The binder covered a surface of a RimJ/RimL family protein N-acetyltransferase from Chitinibacteraceae: a proline-rich loop and the helix after it, a largely hydrophobic pocket lined by strands, and a neighbouring strand and turn. The binder's second and third helices lay across this surface, and the loop after the third reached into the pocket.

Target sequence: MIPSLATPRLTLNAFTPADGPRVEHLAGAFEIADTTLSIPHPYPAGAAVEWIAGHADAWAGQRQLCLAIRLRDSGELIGACGYPQLQMGHQAEIGFWIGAPYWGQGYATEAAQALVDHAFATLDLRRVHAWHLARNPASGRVQQKIGLQPEGMRRQHVVKWEKAENVVMYGLLREEWLALRASR

Starting minibinder, 91 residues: MSEAERRLQELLERLLERMPPEDRERMYRIKERNDISVLEFAEIFMQVYQAERNGGSGFFGYGFRIDLNEETERIYEELRREVREYRRRRQ

A model of the two together, with the target as the first chain:
Amino acid sequence: MIPSLATPRLTLNAFTPADGPRVEHLAGAFEIADTTLSIPHPYPAGAAVEWIAGHADAWAGQRQLCLAIRLRDSGELIGACGYPQLQMGHQAEIGFWIGAPYWGQGYATEAAQALVDHAFATLDLRRVHAWHLARNPASGRVQQKIGLQPEGMRRQHVVKWEKAENVVMYGLLREEWLALRASR
Amino acid sequence: MSEAERRLQELLERLLERMPPEDRERMYRIKERNDISVLEFAEIFMQVYQAERNGGSGFFGYGFRIDLNEETERIYEELRREVREYRRRRQ
Repeated sequence: MIPSLATPRLTLNAFTPADGPRVEHLAGAFEIADTTLSIPHPYPAGAAVEWIAGHADAWAGQRQLCLAIRLRDSGELIGACGYPQLQMGHQAEIGFWIGAPYWGQGYATEAAQALVDHAFATLDLRRVHAWHLARNPASGRVQQKIGLQPEGMRRQHVVKWEKAENVVMYGLLREEWLALRASR
Repeated sequence: MSEAERRLQELLERLLERMPPEDRERMYRIKERNDISVLEFAEIFMQVYQAERNGGSGFFGYGFRIDLNEETERIYEELRREVREYRRRRQ
């Protein structure tokens, strides 16, 4: 079963098909697609439901974890997070987006911290890692706030909308996470 | 349907056959729900393919798998050329 995680302000849990239109609305904003690699733009109606339909199998196969970010008090969906790539026994990539109306309130950091803690404390992984397009420095600030360390930039590492893009890489080892947790 | 549209459709069918049946069905459902043209569908497929080539790192574009081999790449590049030519003719 897809896990459910809780933070002071958020519930991170499985998407349902009813979330499809809300995902399409929030992720359909240009500024969301512009800073991610694979969100379609424009976002076709029904594409989110088809994406959601694959989440249970991806988790059961230990390939990915996809969670809705919901405000705890209202249940309102405001974004998504999880492990776009999961190698059980080894490492997880952390990924997230927050709908533009909800930016600037620390929700990305809060959700990402919960994922890092889950990866190390519950899944007992060796490391977590993340990346962002170089032109999206806000994501880098989130990575640093949750303790990930820079691992360099890969020049022209991905192609997005037929343009080559630089990617900034981050990582965190379990022993580093334990030290950070001890000082919290 | 124009000759250019027929060519796009033929290339798309060959590429979609290189996806697991479940993923292929999901792609067709998106096309049918939106009543989109063959050009629009080709453009969606190109976004899916690029996400897969980049290692599937796009958090919300993953989930469509396709075999990344030389033959698939050859067909994909042919699709890209046909889309560019189609757009040019509309100008």

All structures and binding outcomes here were computed, and none was tested experimentally. Mutations always refer to the binder, and the parent is the best design up to that point.

## Mutant 1: G56S/F59D

In the binder's loop, G56 grazed target Q85, and F59 packed against target C66, C81, G82 and P84. Predicted affinity was about the same, and the parent stayed. D59 hydrogen-bonded to target L37 and S38, while binder F60 shifted onto target C66 and C81. This rearrangement may have offset the missing ring.

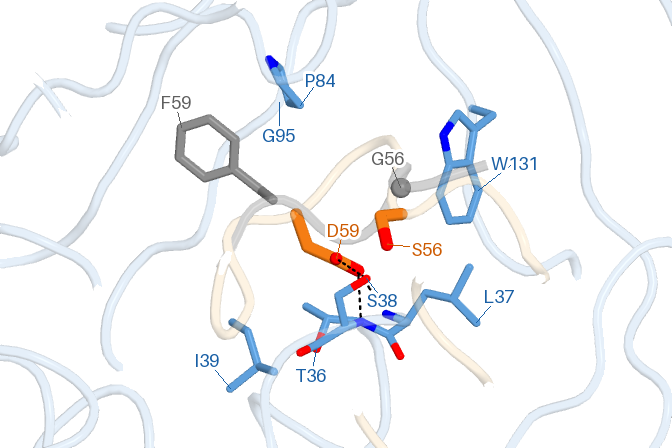
G56S/F59D near target L37, S38 and P84, with old side chains gray, new ones orange and target residues blue. Here and below, any dashes link polar atoms that lie close in one sampled model; some don't hold up in repeat predictions, and the text doesn't count them.

## Mutant 2: F60W/Y62R

Loop residue F60 sat among target I39, W51, A80 and W97, while Y62 brushed target S38 and W51. The mutant was predicted to bind worse and was dropped. Neither new side chain could be placed reliably, so the contacts offered no explanation.

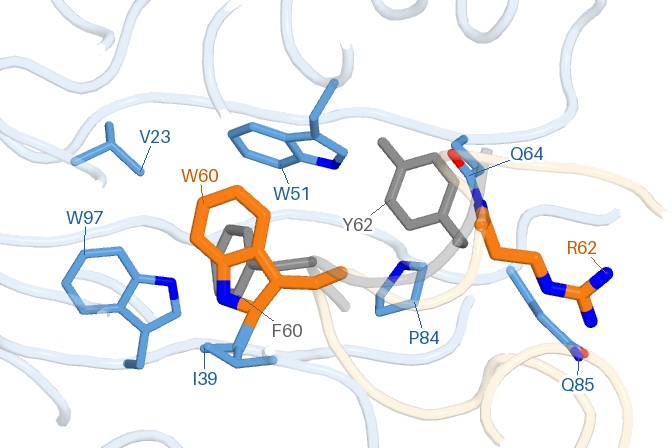
F60W/Y62R with target I39, W51 and W97.

## Mutant 3: R26K/Q50E

R26, on helix 2, rested against target E50, and Q50, on helix 3, only just reached target V159, W161 and E162. The modelled interface improved, making this the parent. K26 still packed against target E50. The binder's new glutamate lay against target K160 and W161 and hydrogen-bonded to the backbone of W161 and E162. A carboxylate suits the exposed amides of a turn and probably helped, although neither mutation was tested alone.

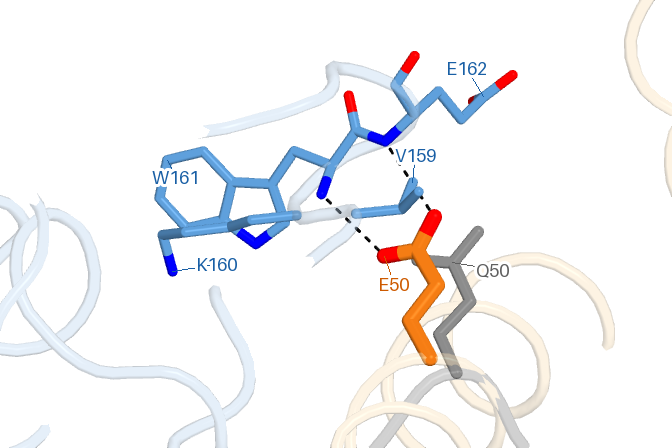
Q50E beside target V159, K160, W161 and E162.

## Mutant 4: K26H/F59Q

K26 touched target E50, while F59 covered target L65, C66 and C81 through P84. Predicted affinity decreased sharply, and the parent was kept. H26 preserved the packing, but Q59 made only a backbone hydrogen bond to target S38. Lost burial was a plausible cause, since glutamine lacked the fuller replacement contacts that aspartate had found, though H26 may have contributed.

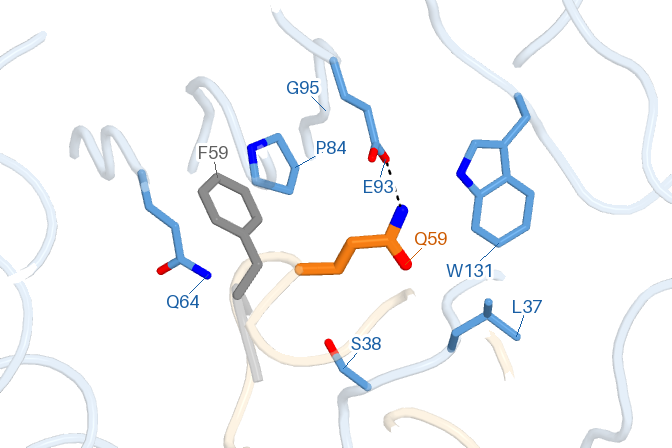
F59Q with target S38, Q64 and P84.

## Mutant 5: I44L/Y62L

I44, on helix 3, skimmed target P44, and loop residue Y62 leaned on target P40 and P44. The pair was predicted to strengthen binding and was carried forward. L44 now packed against both prolines, while L62 made only light contact. Proline rings offer a nonpolar surface, which a leucine on the helix may have covered better than the loop's tyrosine.

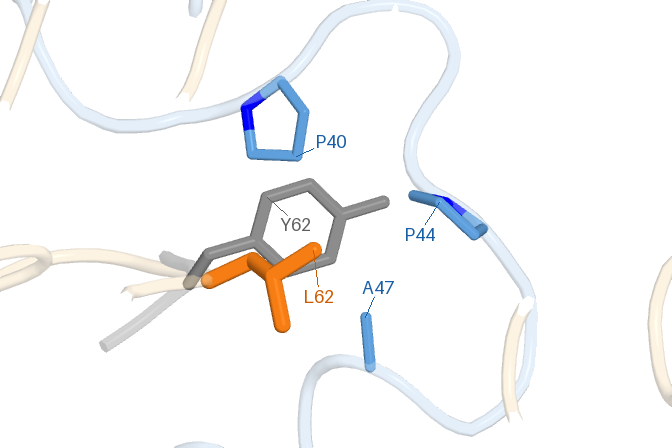
Y62L near target P40, P44 and A47.

## Mutant 6: Q47S/G61N

Q47, on helix 3, hydrogen-bonded to the backbone of target H41, and the loop backbone at G61 bonded to target W51. The predicted effect was strongly negative, so neither was kept. S47 lost the bond and scarcely reached target P40, while N61 engaged target S38. Serine was probably too short, and replacing glycine may also have strained the loop.

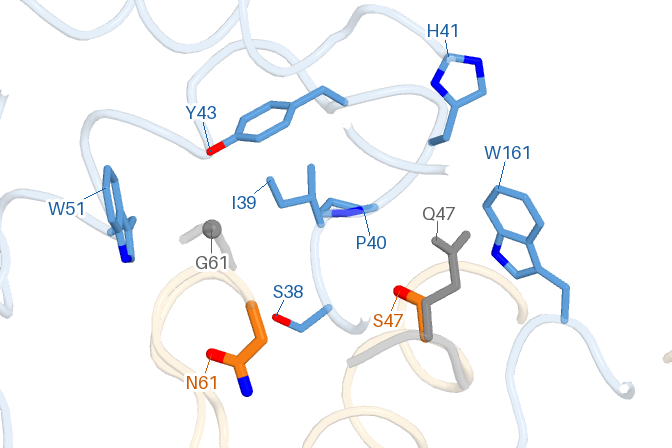
Q47S/G61N with target S38, P40, H41 and W51.

## Mutant 7: F60G/L62F

F60 filled the pocket formed by target I39, A80, C81 and G95 through W97, while L62 grazed target S38, P40 and A47. The modelled interface was about as good as before, and the parent stood. G60 made a backbone hydrogen bond to target Y43, F62 packed against target A47, and binder F59 reached target G95. These contacts may have compensated for the buried ring.

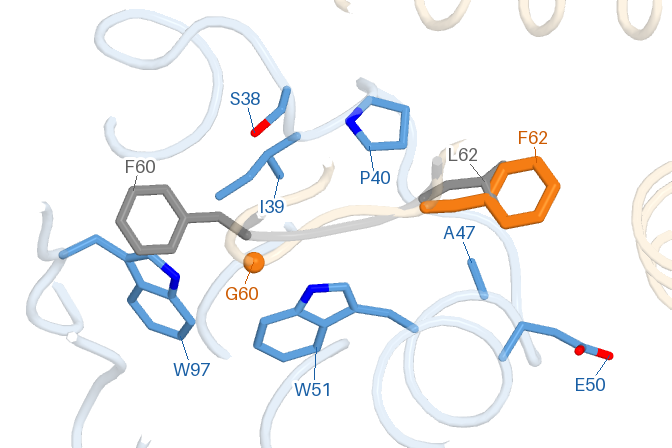
F60G/L62F among target I39, A47, W51 and W97.

## Mutant 8: N54L/R87E

N54, ending helix 3, touched target L37 and V158 and hydrogen-bonded to the V159 backbone. R87, on helix 4, formed a salt bridge with target E162. The mutations were predicted to weaken binding and were discarded. L54 kept the packing without the hydrogen bond, and E87 made no lasting contact, although binder R80 took up a bridge to E162. Either the lost bond or the charge reversal near an acidic residue could have been responsible.

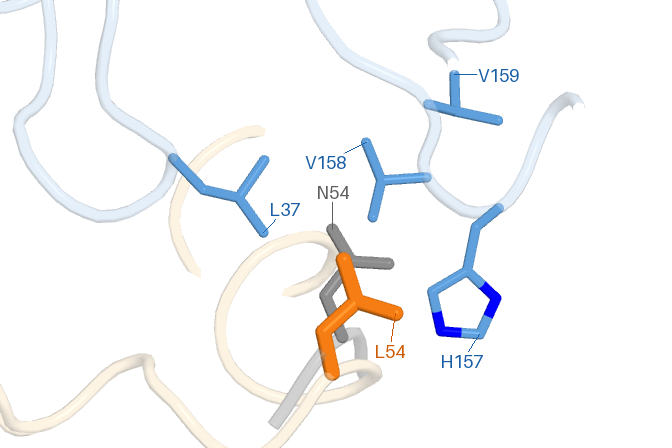
N54L beside target L37, V158 and V159.

## Mutant 9: K26R/L62Y

Both mutations restored starting residues, where K26 lay against target E50 and L62 made only glancing contacts. The modelled interface deteriorated, leaving the parent in place. R26 added a salt bridge and hydrogen bond to target E50, and Y62 packed against target P40, P44 and A47. However, binder S57 lost its bond to target Q64, and F59 withdrew from target L65 and C66. A less well seated loop may have outweighed the local gains.

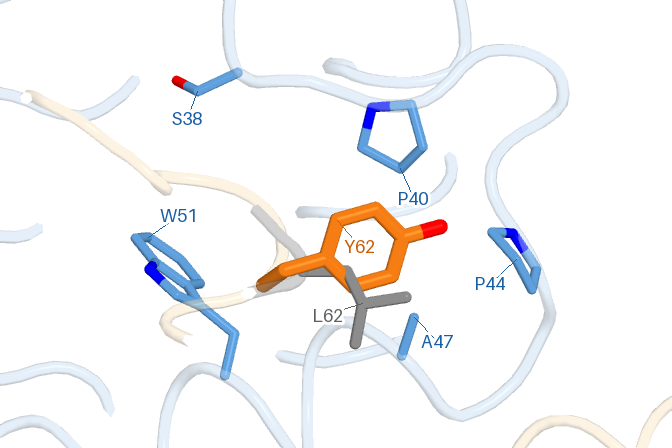
L62Y near target P40, P44 and A47.

## Mutant 10: E50P/R80L

Binder E50 hydrogen-bonded to the backbone of target W161, and R80, on helix 4, hardly reached target E162. Predicted affinity increased, and this became the parent. P50 packed against target V159, while L80 had no stable contact. Binder V48 and A51 gained packing against target P40 and L37 respectively, although N54 lost its hydrogen bond. Proline may have reseated helix 3, but its share could not be separated from that of L80.

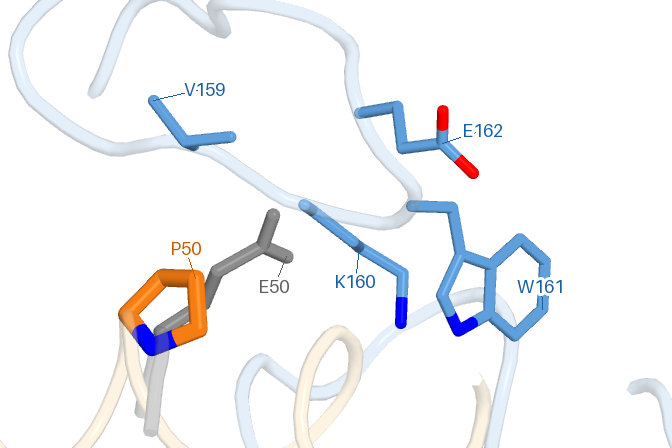
E50P beside target V159, W161 and E162.

## Mutant 11: R53E/R87K

R53, on helix 3, brushed target V159, and R87 paired with target E162. This mutant was predicted to bind worse and was set aside. E53 touched target H157 and K87 kept the salt bridge, but binder P50 and A51 lost their packing. That suggested a displaced helix 3.

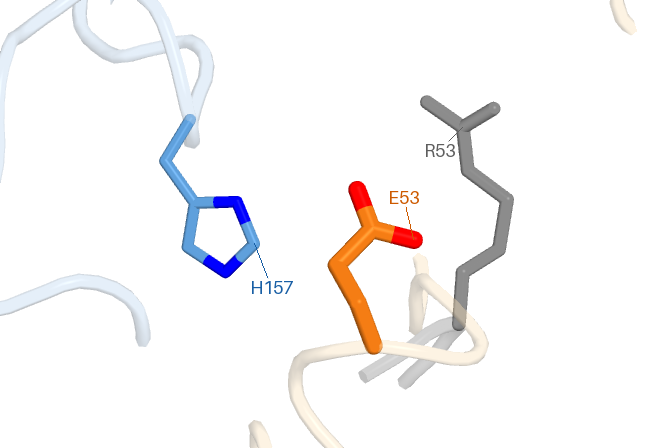
R53E near target H157, with the old binder laid onto the new pose.

## Mutant 12: N34R/P50A

N34, on helix 2, lay against target P44 and A45 and hydrogen-bonded to the A45 backbone, while P50 contacted target V159. The modelled interface deteriorated greatly, and the parent remained. R34 found no steady partner, A50 only grazed V159, and binder V48 and A51 lost their packing. Arginine was probably too long for asparagine's close fit, and alanine may have supported helix 3 poorly.

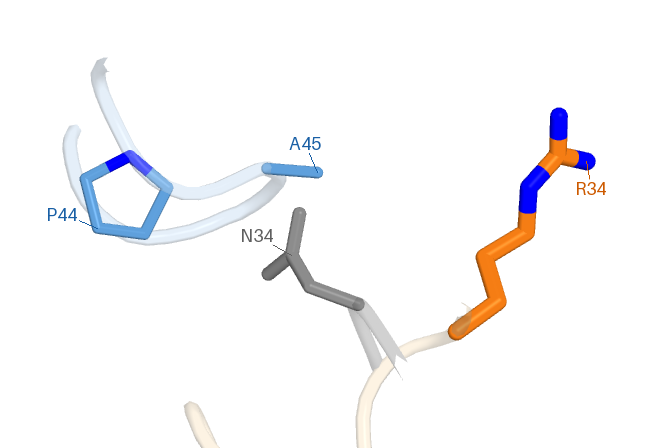
N34R beside target P44 and A45.

## Mutant 13: I36M/F64L

Neither of these loop residues had a persistent target contact. The predicted effect was neutral, and neither mutation was retained. M36 reached target P44, L64 stayed uninvolved, and binder V48 lost contact with target P40. The gain and loss may have cancelled.

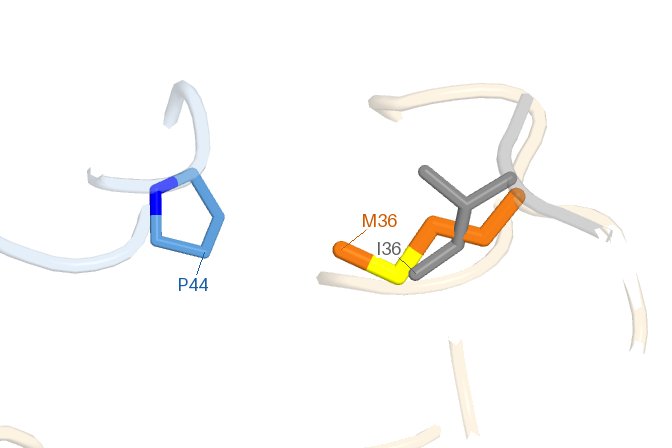
I36M next to target P44.

## Mutant 14: P50E/E73P

P50 rested on target V159, whereas E73, on helix 4, had no steady contact. Predicted affinity hardly changed, so the parent stayed. Binder E50 again hydrogen-bonded to the backbone of target W161 and E162, and P73 remained out of contact. Binder L44, V48 and A51 each lost some packing, suggesting an even trade of nonpolar contact for hydrogen bonds.

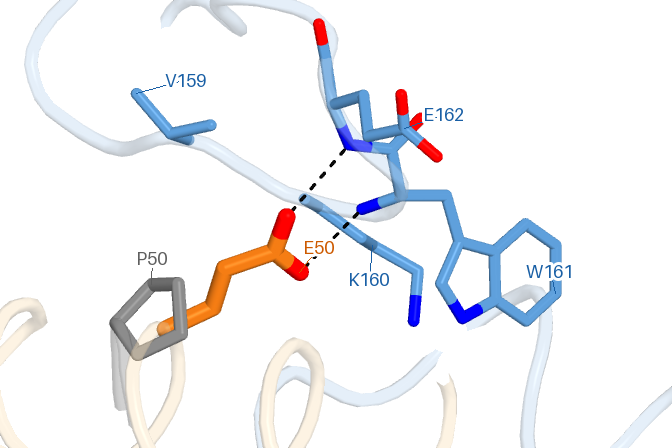
P50E with target V159, K160, W161 and E162.

## Mutant 15: N54D/F60M

N54 packed against target V158, and F60 occupied the pocket around target I39, W51 and W97. The mutant was predicted to bind about as well as the parent, which was kept. D54 retained the packing and hydrogen-bonded to the backbone of target V159. M60 held those pocket contacts and reached target V23 and Y43, so a flexible hydrophobic side chain seemed an adequate substitute.

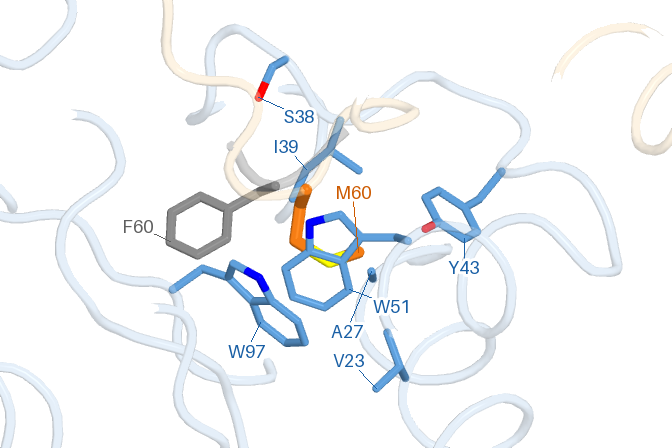
F60M among target V23, I39, Y43, W51 and W97.

## The design and its target

The best design was mutant 10, which carried R26K/I44L/Q50P/Y62L/R80L relative to the start. It was predicted to bind far better than the starting design, with a confidently modelled interface.

Final sequence: MSEAERRLQELLERLLERMPPEDREKMYRIKERNDISVLEFAELFMQVYPAERNGGSGFFGLGFRIDLNEETERIYEELLREVREYRRRRQ

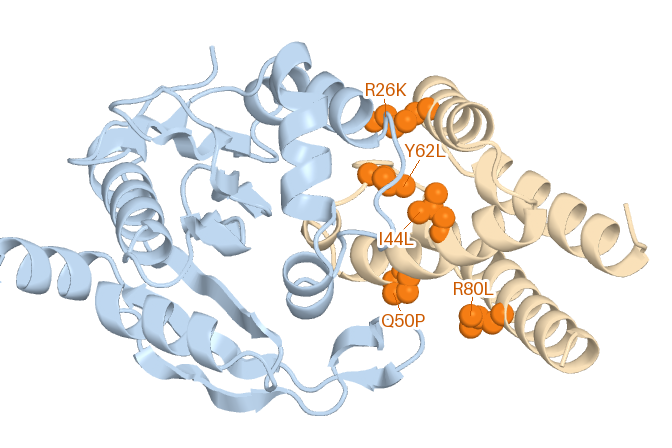
The final complex, with the target pale blue, the binder pale orange and side chains that differ from the start as orange spheres.

Because mutations came in pairs, preferences at single positions remained inferences. On binder helix 2, the predictions favored lysine at 26 against target E50 and asparagine at 34 against the target A45 backbone. On helix 3, they favored leucine at 44 over target P40 and P44, glutamine at 47 to reach target H41, and proline or glutamate at 50 beside target V159. Asparagine or aspartate suited binder position 54, and arginine at 87 complemented target E162.

In the binder's loop, the predictions favored phenylalanine at 59 against the target's strands, glycine at 61 and leucine at 62. Phenylalanine or methionine at 60 filled the pocket, and losing the ring at 59 or 60 was tolerated in some mutants that formed replacement contacts. The mutations to avoid most were the pairs K26H/F59Q, Q47S/G61N and N34R/P50A, which gave up buried packing or hydrogen bonds to the target's backbone.